The target is the DNA polymerase beta domain protein region from Treponema primitia: MKINFDKDIQLIKETILNNIDAKSIYLFGSYAYGKPNEDSDIDIYTVLPDKYKNTTEIYAKIIRELSDKNIFFIDLLLVNENIFNSRKNDYILENTIYNKGKIIYES

The starting binder is a nanobody: EVQLVESGGGLVQAGGSLRLSCAASGSTFISYNSRWYRQAPGKQRELVASIYIGGVTYYVDSVKGRFTISRDNAENTLYLQMNSLKPEDTAVYYCWDMVYSGGWGFYWGQGTQVTVSS

Predicted starting complex, target first:
Amino acid sequence: MKINFDKDIQLIKETILNNIDAKSIYLFGSYAYGKPNEDSDIDIYTVLPDKYKNTTEIYAKIIRELSDKNIFFIDLLLVNENIFNSRKNDYILENTIYNKGKIIYES
Amino acid sequence: EVQLVESGGGLVQAGGSLRLSCAASGSTFISYNSRWYRQAPGKQRELVASIYIGGVTYYVDSVKGRFTISRDNAENTLYLQMNSLKPEDTAVYYCWDMVYSGGWGFYWGQGTQVTVSS
């Protein structure tokens, strides 16, 4: 439902920001520029300062916290800013996110 | 580059069990989210189960209590244990993996047929 979607996006944003110092957060995939259905993932791409070197534990913690809030079927991607910027003009995922994604947070 | 190959499908009687495997090969990677999907004839592909790095799992209601997703990270192999199988579980089962190896990648297997006879 659209009302639940807006609440879920706020909870996702809040959970990410409570755990990690994000520069920007993008919504991508069907909820940003496609036709979502009841089985659609929520696709989230988070751009991080380059100081973050090993984010596996933080990633798992974010996913656990979202599951505790009954938020499932999320594709969360954490990417350092230098990697995002090096790729956003190529024919790859980062280009689609940069040009067609929906910004849901900017620092 | 990562390649995913499913195995373990086949014909089984209702009430029976099957264990699907999805072996990953290729470049060194870390798997962050692995899933099983299925597609029955004439239907859209649907999610069956998901497992995230750190161990969080999710199942669609129709398989809860009957199916178990698991992952062996040392062998880079995803599993689906399917118990109490029903004819409506008949489908091609696909594994899917979201991995990081210097960048994010998304990969599909080619599928394995599961047929449950009444």

The site combines a helical face (target Thr56, Tyr59, Ile63, Arg64), an aromatic loop (Phe72, Phe73) and a strand carrying Asp75 and Leu77, along with Asp41, Arg87 and Leu93. Numbering is sequential along each chain and follows no antibody scheme. All structures and binding effects here are computed from modelled interfaces, and none is measured. Each round edits the best binder so far, called the parent sequence, and only improvements carry forward.

Round 1 puts threonine in place of Val56, which rests against target Ile63 and Arg64, and tyrosine in place of Trp104, which touches target Tyr59 and Leu77 and hydrogen-bonds to the Leu78 backbone. In predicted binding, the pair is far inferior to the parent sequence. No reliable pose emerges, and neither edit can be singled out.

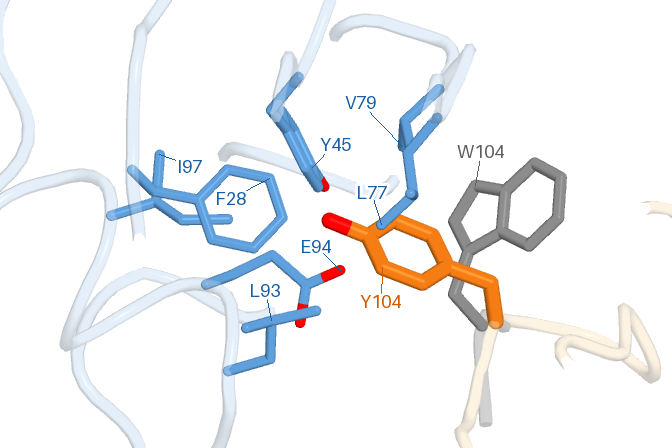
Tyrosine (orange) in place of Trp104 (gray), overlaid on the parent pose, with target residues including Tyr45, Leu77 and Leu93 in blue. Throughout, dashed lines are the polar contacts of just the one model drawn; the text follows the consensus of the predictions, so the two can differ.

Round 2 tries aspartate in place of Thr57, which grazes target Phe72. The prediction is that this greatly weakens binding. The model finds no convincing arrangement, perhaps because a negative charge is costly beside the aromatic loop.

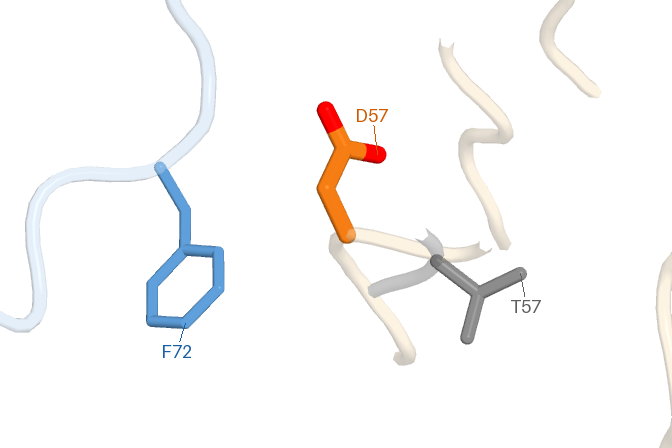
Aspartate in place of Thr57, overlaid on the parent pose near target Phe72.

Round 3 puts glutamine in place of Asn33, which hydrogen-bonds to target Asp75, and phenylalanine in place of Tyr52, which meets target Ile63 and bonds to the Ile74 backbone. Together they make for a much worse predicted binder. The pose is uncertain, leaving the cause open.

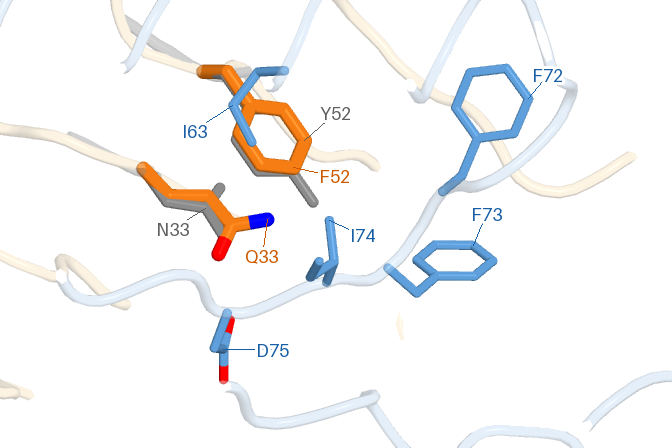
Phenylalanine in place of Tyr52 and glutamine in place of Asn33, overlaid on the parent pose near target Ile63, Ile74 and Asp75.

Round 4 brings leucine in place of Ile53, which lies against target Thr56 and Tyr59, and aspartate in place of Gly102, whose backbone bonds to target Arg87. The modelled binder is superior to the parent sequence, and both edits carry forward. Leu53 keeps the same partners, while Asp102 adds a salt bridge to Arg87. Binder Tyr32 trades its hydrogen bond to target Thr56 for a backbone bond to Tyr59, binder Val56 gains target Ser67, and binder Trp104 leaves Tyr59. Either charge pairing or a better fit on the helix could explain the gain.

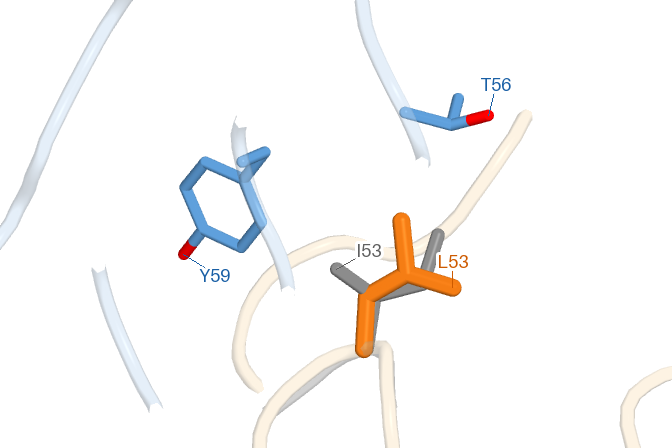
Leucine in place of Ile53, with target Thr56 and Tyr59.

Round 5 tests alanine in place of Val56, now nestled among target Ile63, Arg64, Ser67 and Phe72. The edit is expected to weaken binding. Alanine only brushes Ile63, so it is probably too small to fill this space.

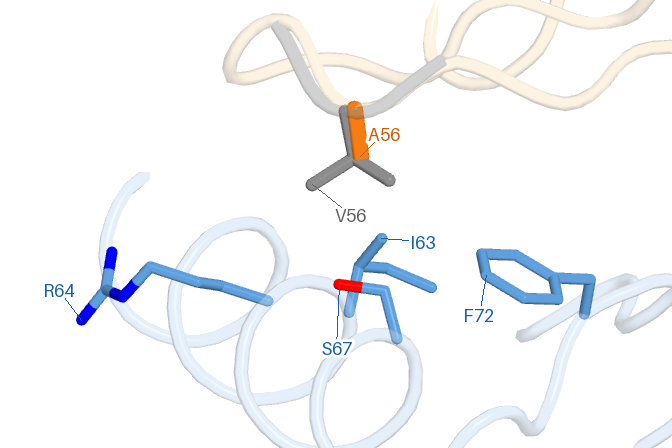
Alanine in place of Val56, with target Ile63, Arg64, Ser67 and Phe72.

Round 6 takes phenylalanine in place of Tyr52 on its own, where tyrosine touches target Ile63 and bonds to the Ile74 backbone. This makes for a better predicted binder and joins the parent sequence. The ring keeps Ile63 and gives up the hydrogen bond. Burying a hydroxyl means stripping away its water, and that bond may not have repaid the cost.

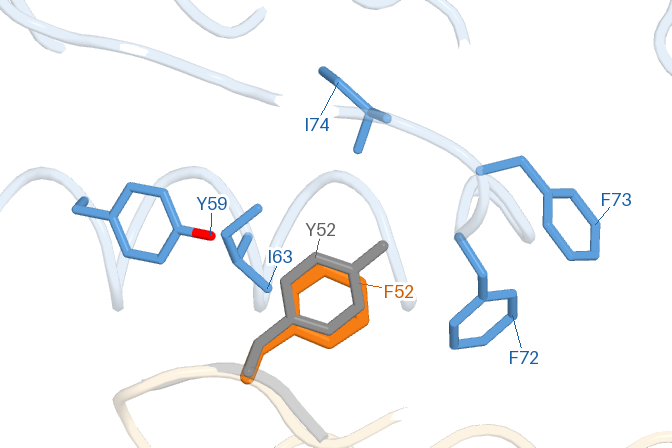
Phenylalanine in place of Tyr52, with target Ile63, Phe72 and Ile74.

Round 7 puts lysine in place of Arg35, which forms salt bridges with target Asp41 and Asp75, and tryptophan in place of Phe106, which leans on target Leu77. Computed binding is about on par with the parent sequence, so neither is kept. Lysine bridges only to Asp41, while tryptophan bonds to Asp75 and covers Leu77 and Leu93. Gains and losses may cancel.

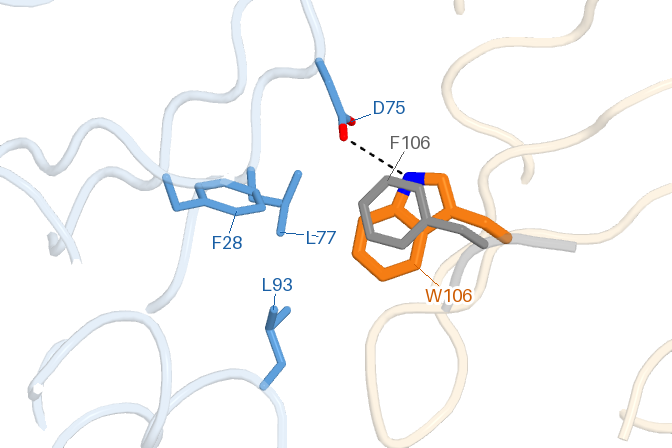
Tryptophan in place of Phe106, with target Asp75, Leu77 and Leu93.

Round 8 tries isoleucine in place of Thr57 and methionine in place of Tyr100, which skim target Phe72 and Ile83 respectively. The prediction is stronger binding, and both edits are kept. Ile57 still only skims Phe72, and Met100 brushes target Arg87. Binder Trp104 gains target Leu93, while binder Asp102 loses its salt bridge. These contacts do not clearly explain the improvement.

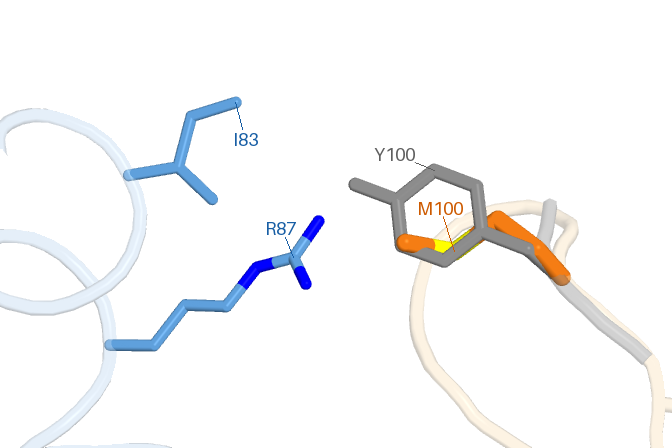
Methionine in place of Tyr100, with target Ile83 and Arg87.

Round 9 puts arginine in place of both Gly54, whose backbone bonds to target Arg64, and Tyr58, which lies across target Met1, Phe72 and Phe73. This makes for a far worse modelled binder, with no dependable pose. Positive charge may be unwelcome near Arg64, on the aromatic loop, or both.

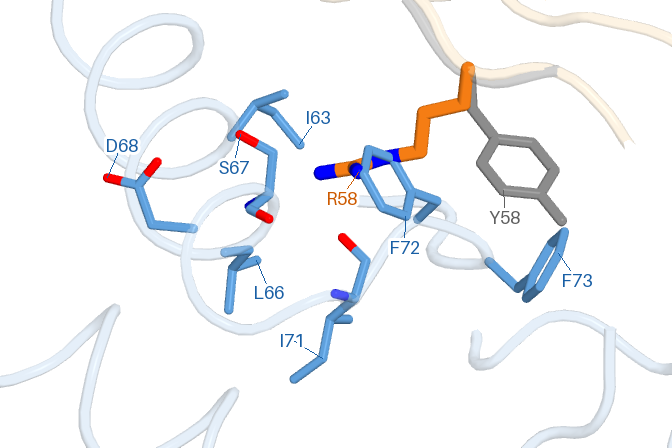
Arginine in place of Tyr58, overlaid on the parent pose near target Ser67, Phe72 and Phe73.

Round 10 tests isoleucine in place of Tyr58, the ring spanning target Met1, Phe72 and Phe73. Predicted binding is inferior to that of the parent sequence. Isoleucine retains only Phe72, which binder Phe52 and Val56 both lose. A broad ring seems to help seat its neighbors.

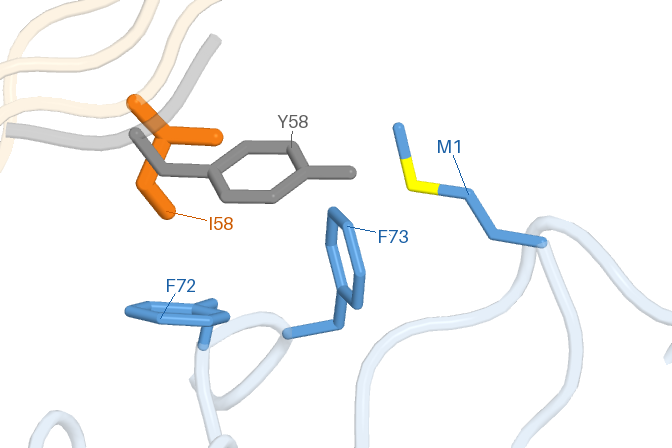
Isoleucine in place of Tyr58, with target Met1, Phe72 and Phe73.

Round 11 brings leucine in place of Val56, amid target Ile63, Arg64, Ser67 and Phe72. The model suggests that this weakens binding. Leucine loses Arg64 and keeps the rest. Since alanine also fell short, the space appears to suit valine's size and branching.

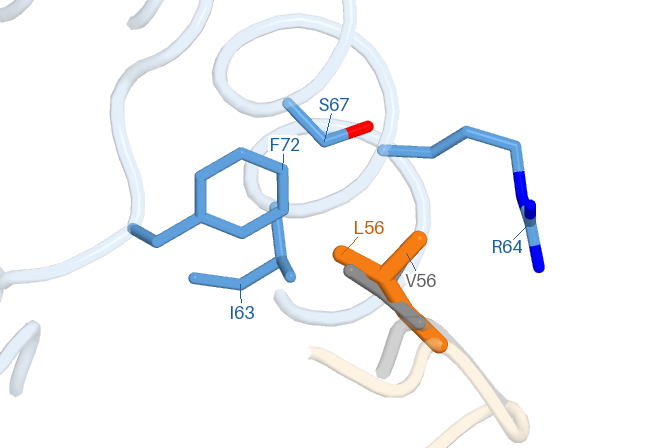
Leucine in place of Val56, with target Ile63, Arg64, Ser67 and Phe72.

Round 12 combines asparagine in place of Tyr58, on target Met1, Phe72 and Phe73, with glutamate in place of Gly103, which grazes target Arg87. They make for a worse predicted binder. Glu103 reaches target Tyr91, but Asn58 holds only Phe72, and some packing on the helix disappears. Losing the ring is a plausible cause, though it is not isolated here.

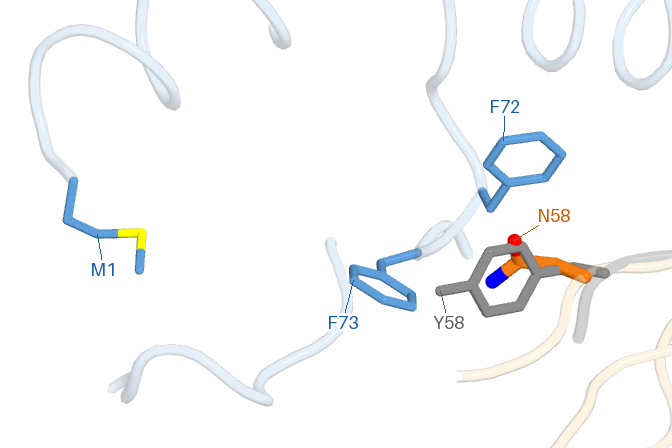
Asparagine in place of Tyr58, with target Met1, Phe72 and Phe73.

Round 13 puts glutamate in place of Gly54 and tryptophan in place of Asp102, whose backbones bond to target Arg64 and Arg87 respectively. The computed result is far inferior to the parent sequence. Trp102 keeps its bond, whereas Glu54 loses its own and meets target Ala60. Both variants that replace Gly54 fare badly, hinting at little room there, although each carries another edit.

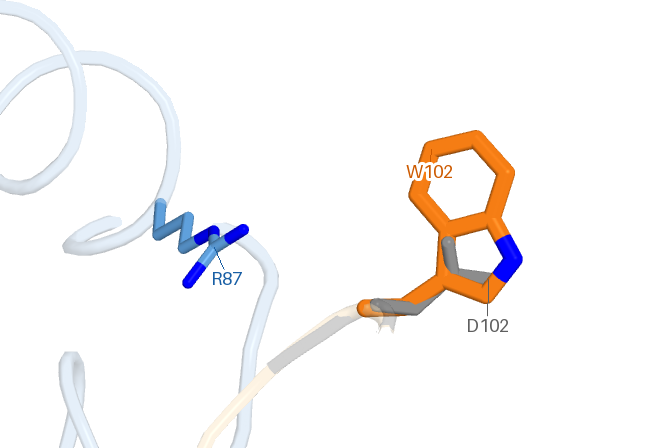
Tryptophan in place of Asp102, with target Arg87.

Round 14 tries methionine in place of Tyr32, which sits against target Thr56 and Tyr59, and isoleucine in place of Phe52, which touches target Ile63 and Phe72. Binding is expected to weaken sharply. No trustworthy pose results, possibly because these aliphatic side chains cannot replace one or both flat rings.

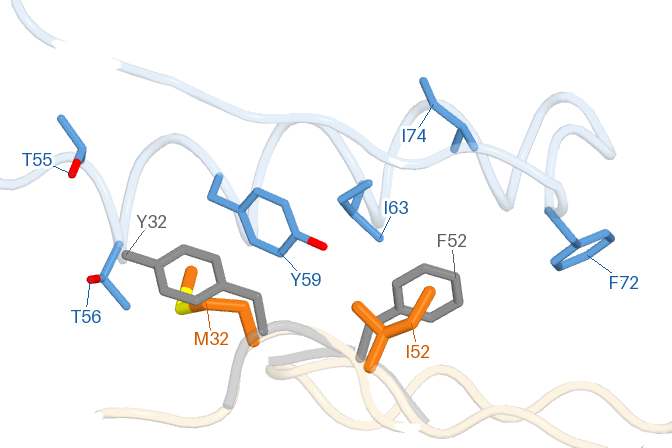
Methionine in place of Tyr32 and isoleucine in place of Phe52, with target Thr56, Tyr59, Ile63 and Phe72.

Round 15 puts arginine in place of Tyr32, on target Thr56 and Tyr59, and leucine in place of Ile57, at the edge of target Phe72. This makes for a much worse modelled binder. Arg32 keeps Tyr59 and bonds to target Thr55 but leaves Thr56, while Leu57 remains peripheral. Binder Phe52 and Trp104 lose target Phe72 and Leu93 respectively, suggesting a looser fit across the site.

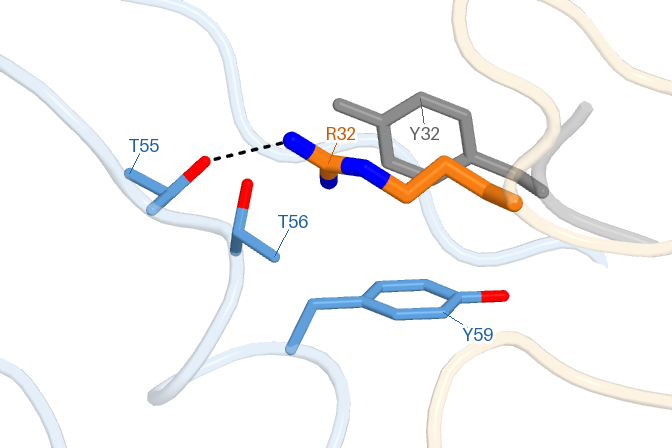
Arginine in place of Tyr32, with target Thr55, Thr56 and Tyr59.

Round 16 brings arginine in place of Asn33, now lightly touching target Tyr59, Ile74 and Asp75, and leucine in place of Trp104, on target Leu77 and Leu93. In predicted binding, this is inferior to the parent sequence. Leucine keeps both partners. Arg33 bridges to target Asp41 and Asp75 and bonds to the Ile74 backbone, but binder Arg35 loses Asp75. The arginines may compete, or the smaller leucine may bury less surface.

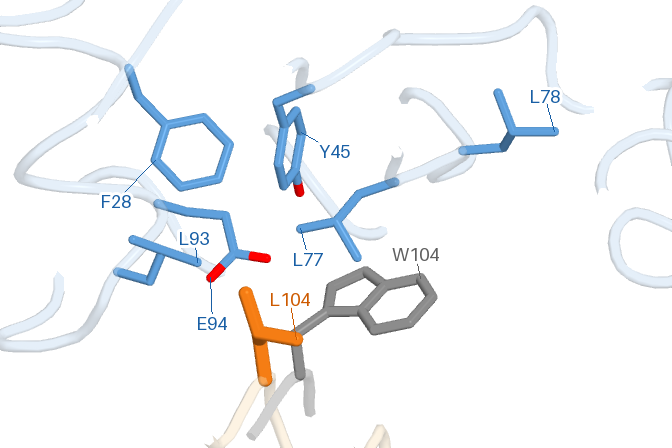
Leucine in place of Trp104, with target Leu77 and Leu93.

Round 17 restores tyrosine in place of Phe52, on target Ile63 and Phe72, and isoleucine in place of Leu53, on target Thr56 and Tyr59. The prediction is weaker binding. Ile53 keeps the same partners, while Tyr52 exchanges packing against Phe72 for hydrogen bonds to the target backbone at Phe72 and Ile74. As in round 6, a nonpolar ring seems to be worth more here.

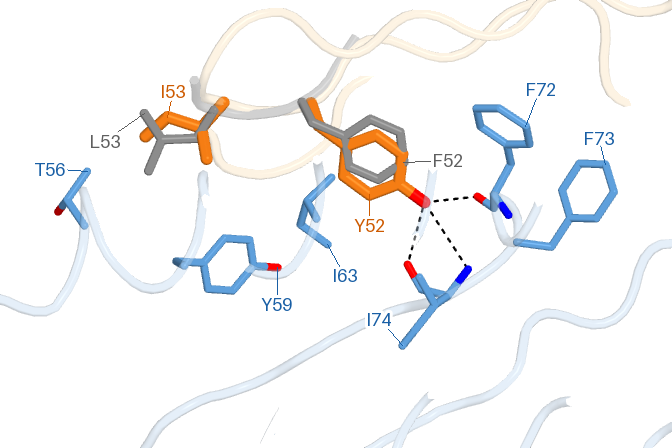
Tyrosine in place of Phe52 and isoleucine in place of Leu53, with target Thr56, Tyr59, Ile63, Phe72 and Ile74.

Round 18 tests threonine in place of Tyr32, on target Thr56 and Tyr59, and phenylalanine in place of Tyr58, on target Met1, Phe72 and Phe73. They make for a worse computed binder. Phe58 keeps its partners, while Thr32 loses Thr56 and packing thins elsewhere. That points toward position 32 without proving it.

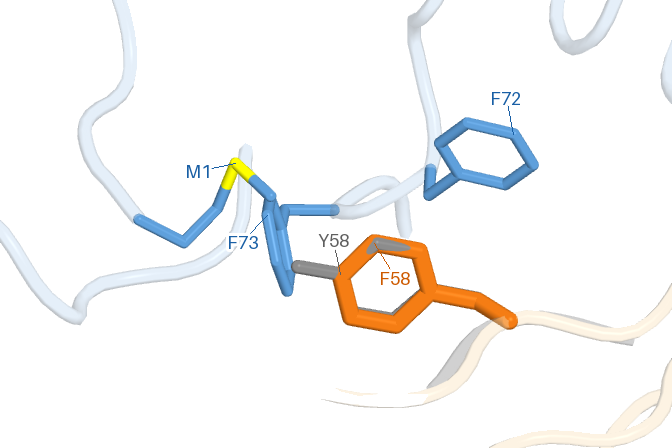
Phenylalanine in place of Tyr58, with target Met1, Phe72 and Phe73.

Round 19 puts glutamine in place of Asn33, which skims target Tyr59, Ile74 and Asp75, and tyrosine in place of Trp104, on target Leu77 and Leu93. Modelled binding is inferior to that of the parent sequence. Gln33 makes only glancing contacts, while Tyr104 keeps Leu77 and trades Leu93 for target Tyr45 and Val79. Tryptophan may fit this patch better, but it is never replaced alone.

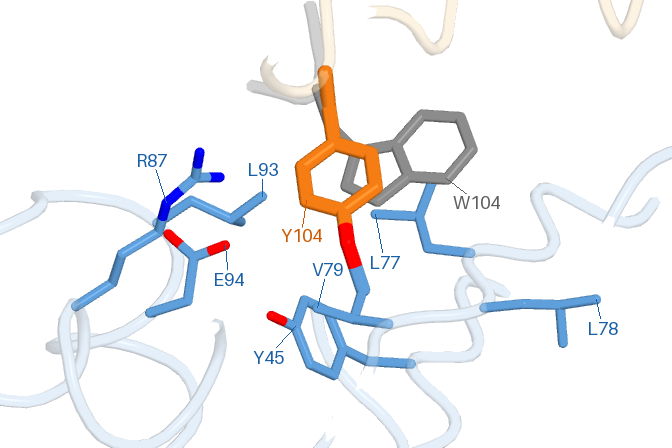
Tyrosine in place of Trp104, with target Tyr45, Leu77, Val79 and Leu93.

The best design is the parent sequence from round 8, carrying Phe52, Leu53, Ile57, Met100 and Asp102. It has a confidently modelled interface and is predicted to bind far better than the start: EVQLVESGGGLVQAGGSLRLSCAASGSTFISYNSRWYRQAPGKQRELVASIFLGGVIYYVDSVKGRFTISRDNAENTLYLQMNSLKPEDTAVYYCWDMVMSDGWGFYWGQGTQVTVSS

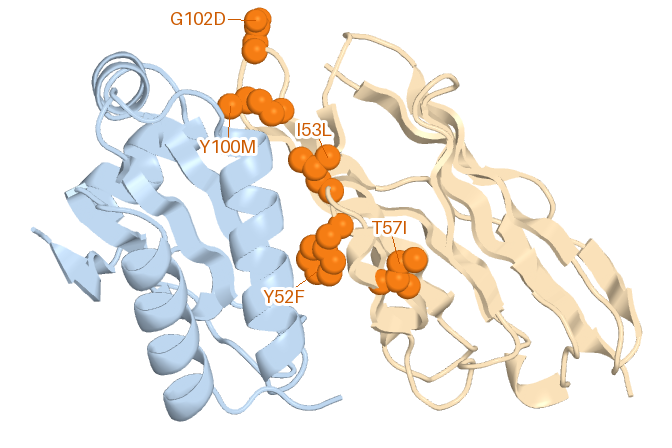
The final complex, with the target pale blue, the binder pale orange and side chains that differ from the start as orange spheres.

The predictions favor a closely fitted, mostly nonpolar CDR2 over the target's helix and aromatic loop. That means phenylalanine at binder position 52 against target Ile63 and Phe72, valine at 56 beside it, and a broad ring at 58 across target Met1, Phe72 and Phe73. Single edits support each of these choices.

The evidence elsewhere is less direct. It favors binder Tyr32 and Leu53 against target Thr56 and Tyr59, glycine at 54, and large hydrophobic CDR3 side chains (Met98, Trp104, Phe106) around target Leu77. Binder Arg35 supplies a positive charge for target Asp41 and Asp75, and the backbone at binder position 102 holds target Arg87.

The predictions argue against aspartate at binder position 57, resizing Val56, restoring the hydroxyl at 52 and removing the ring at 58. More tentatively, they discourage removing the rings at 32 and 104, adding a large side chain at 54, or placing another arginine next to Arg35. On this modelled surface, an extra hydrogen bond or salt bridge seldom makes up for lost packing.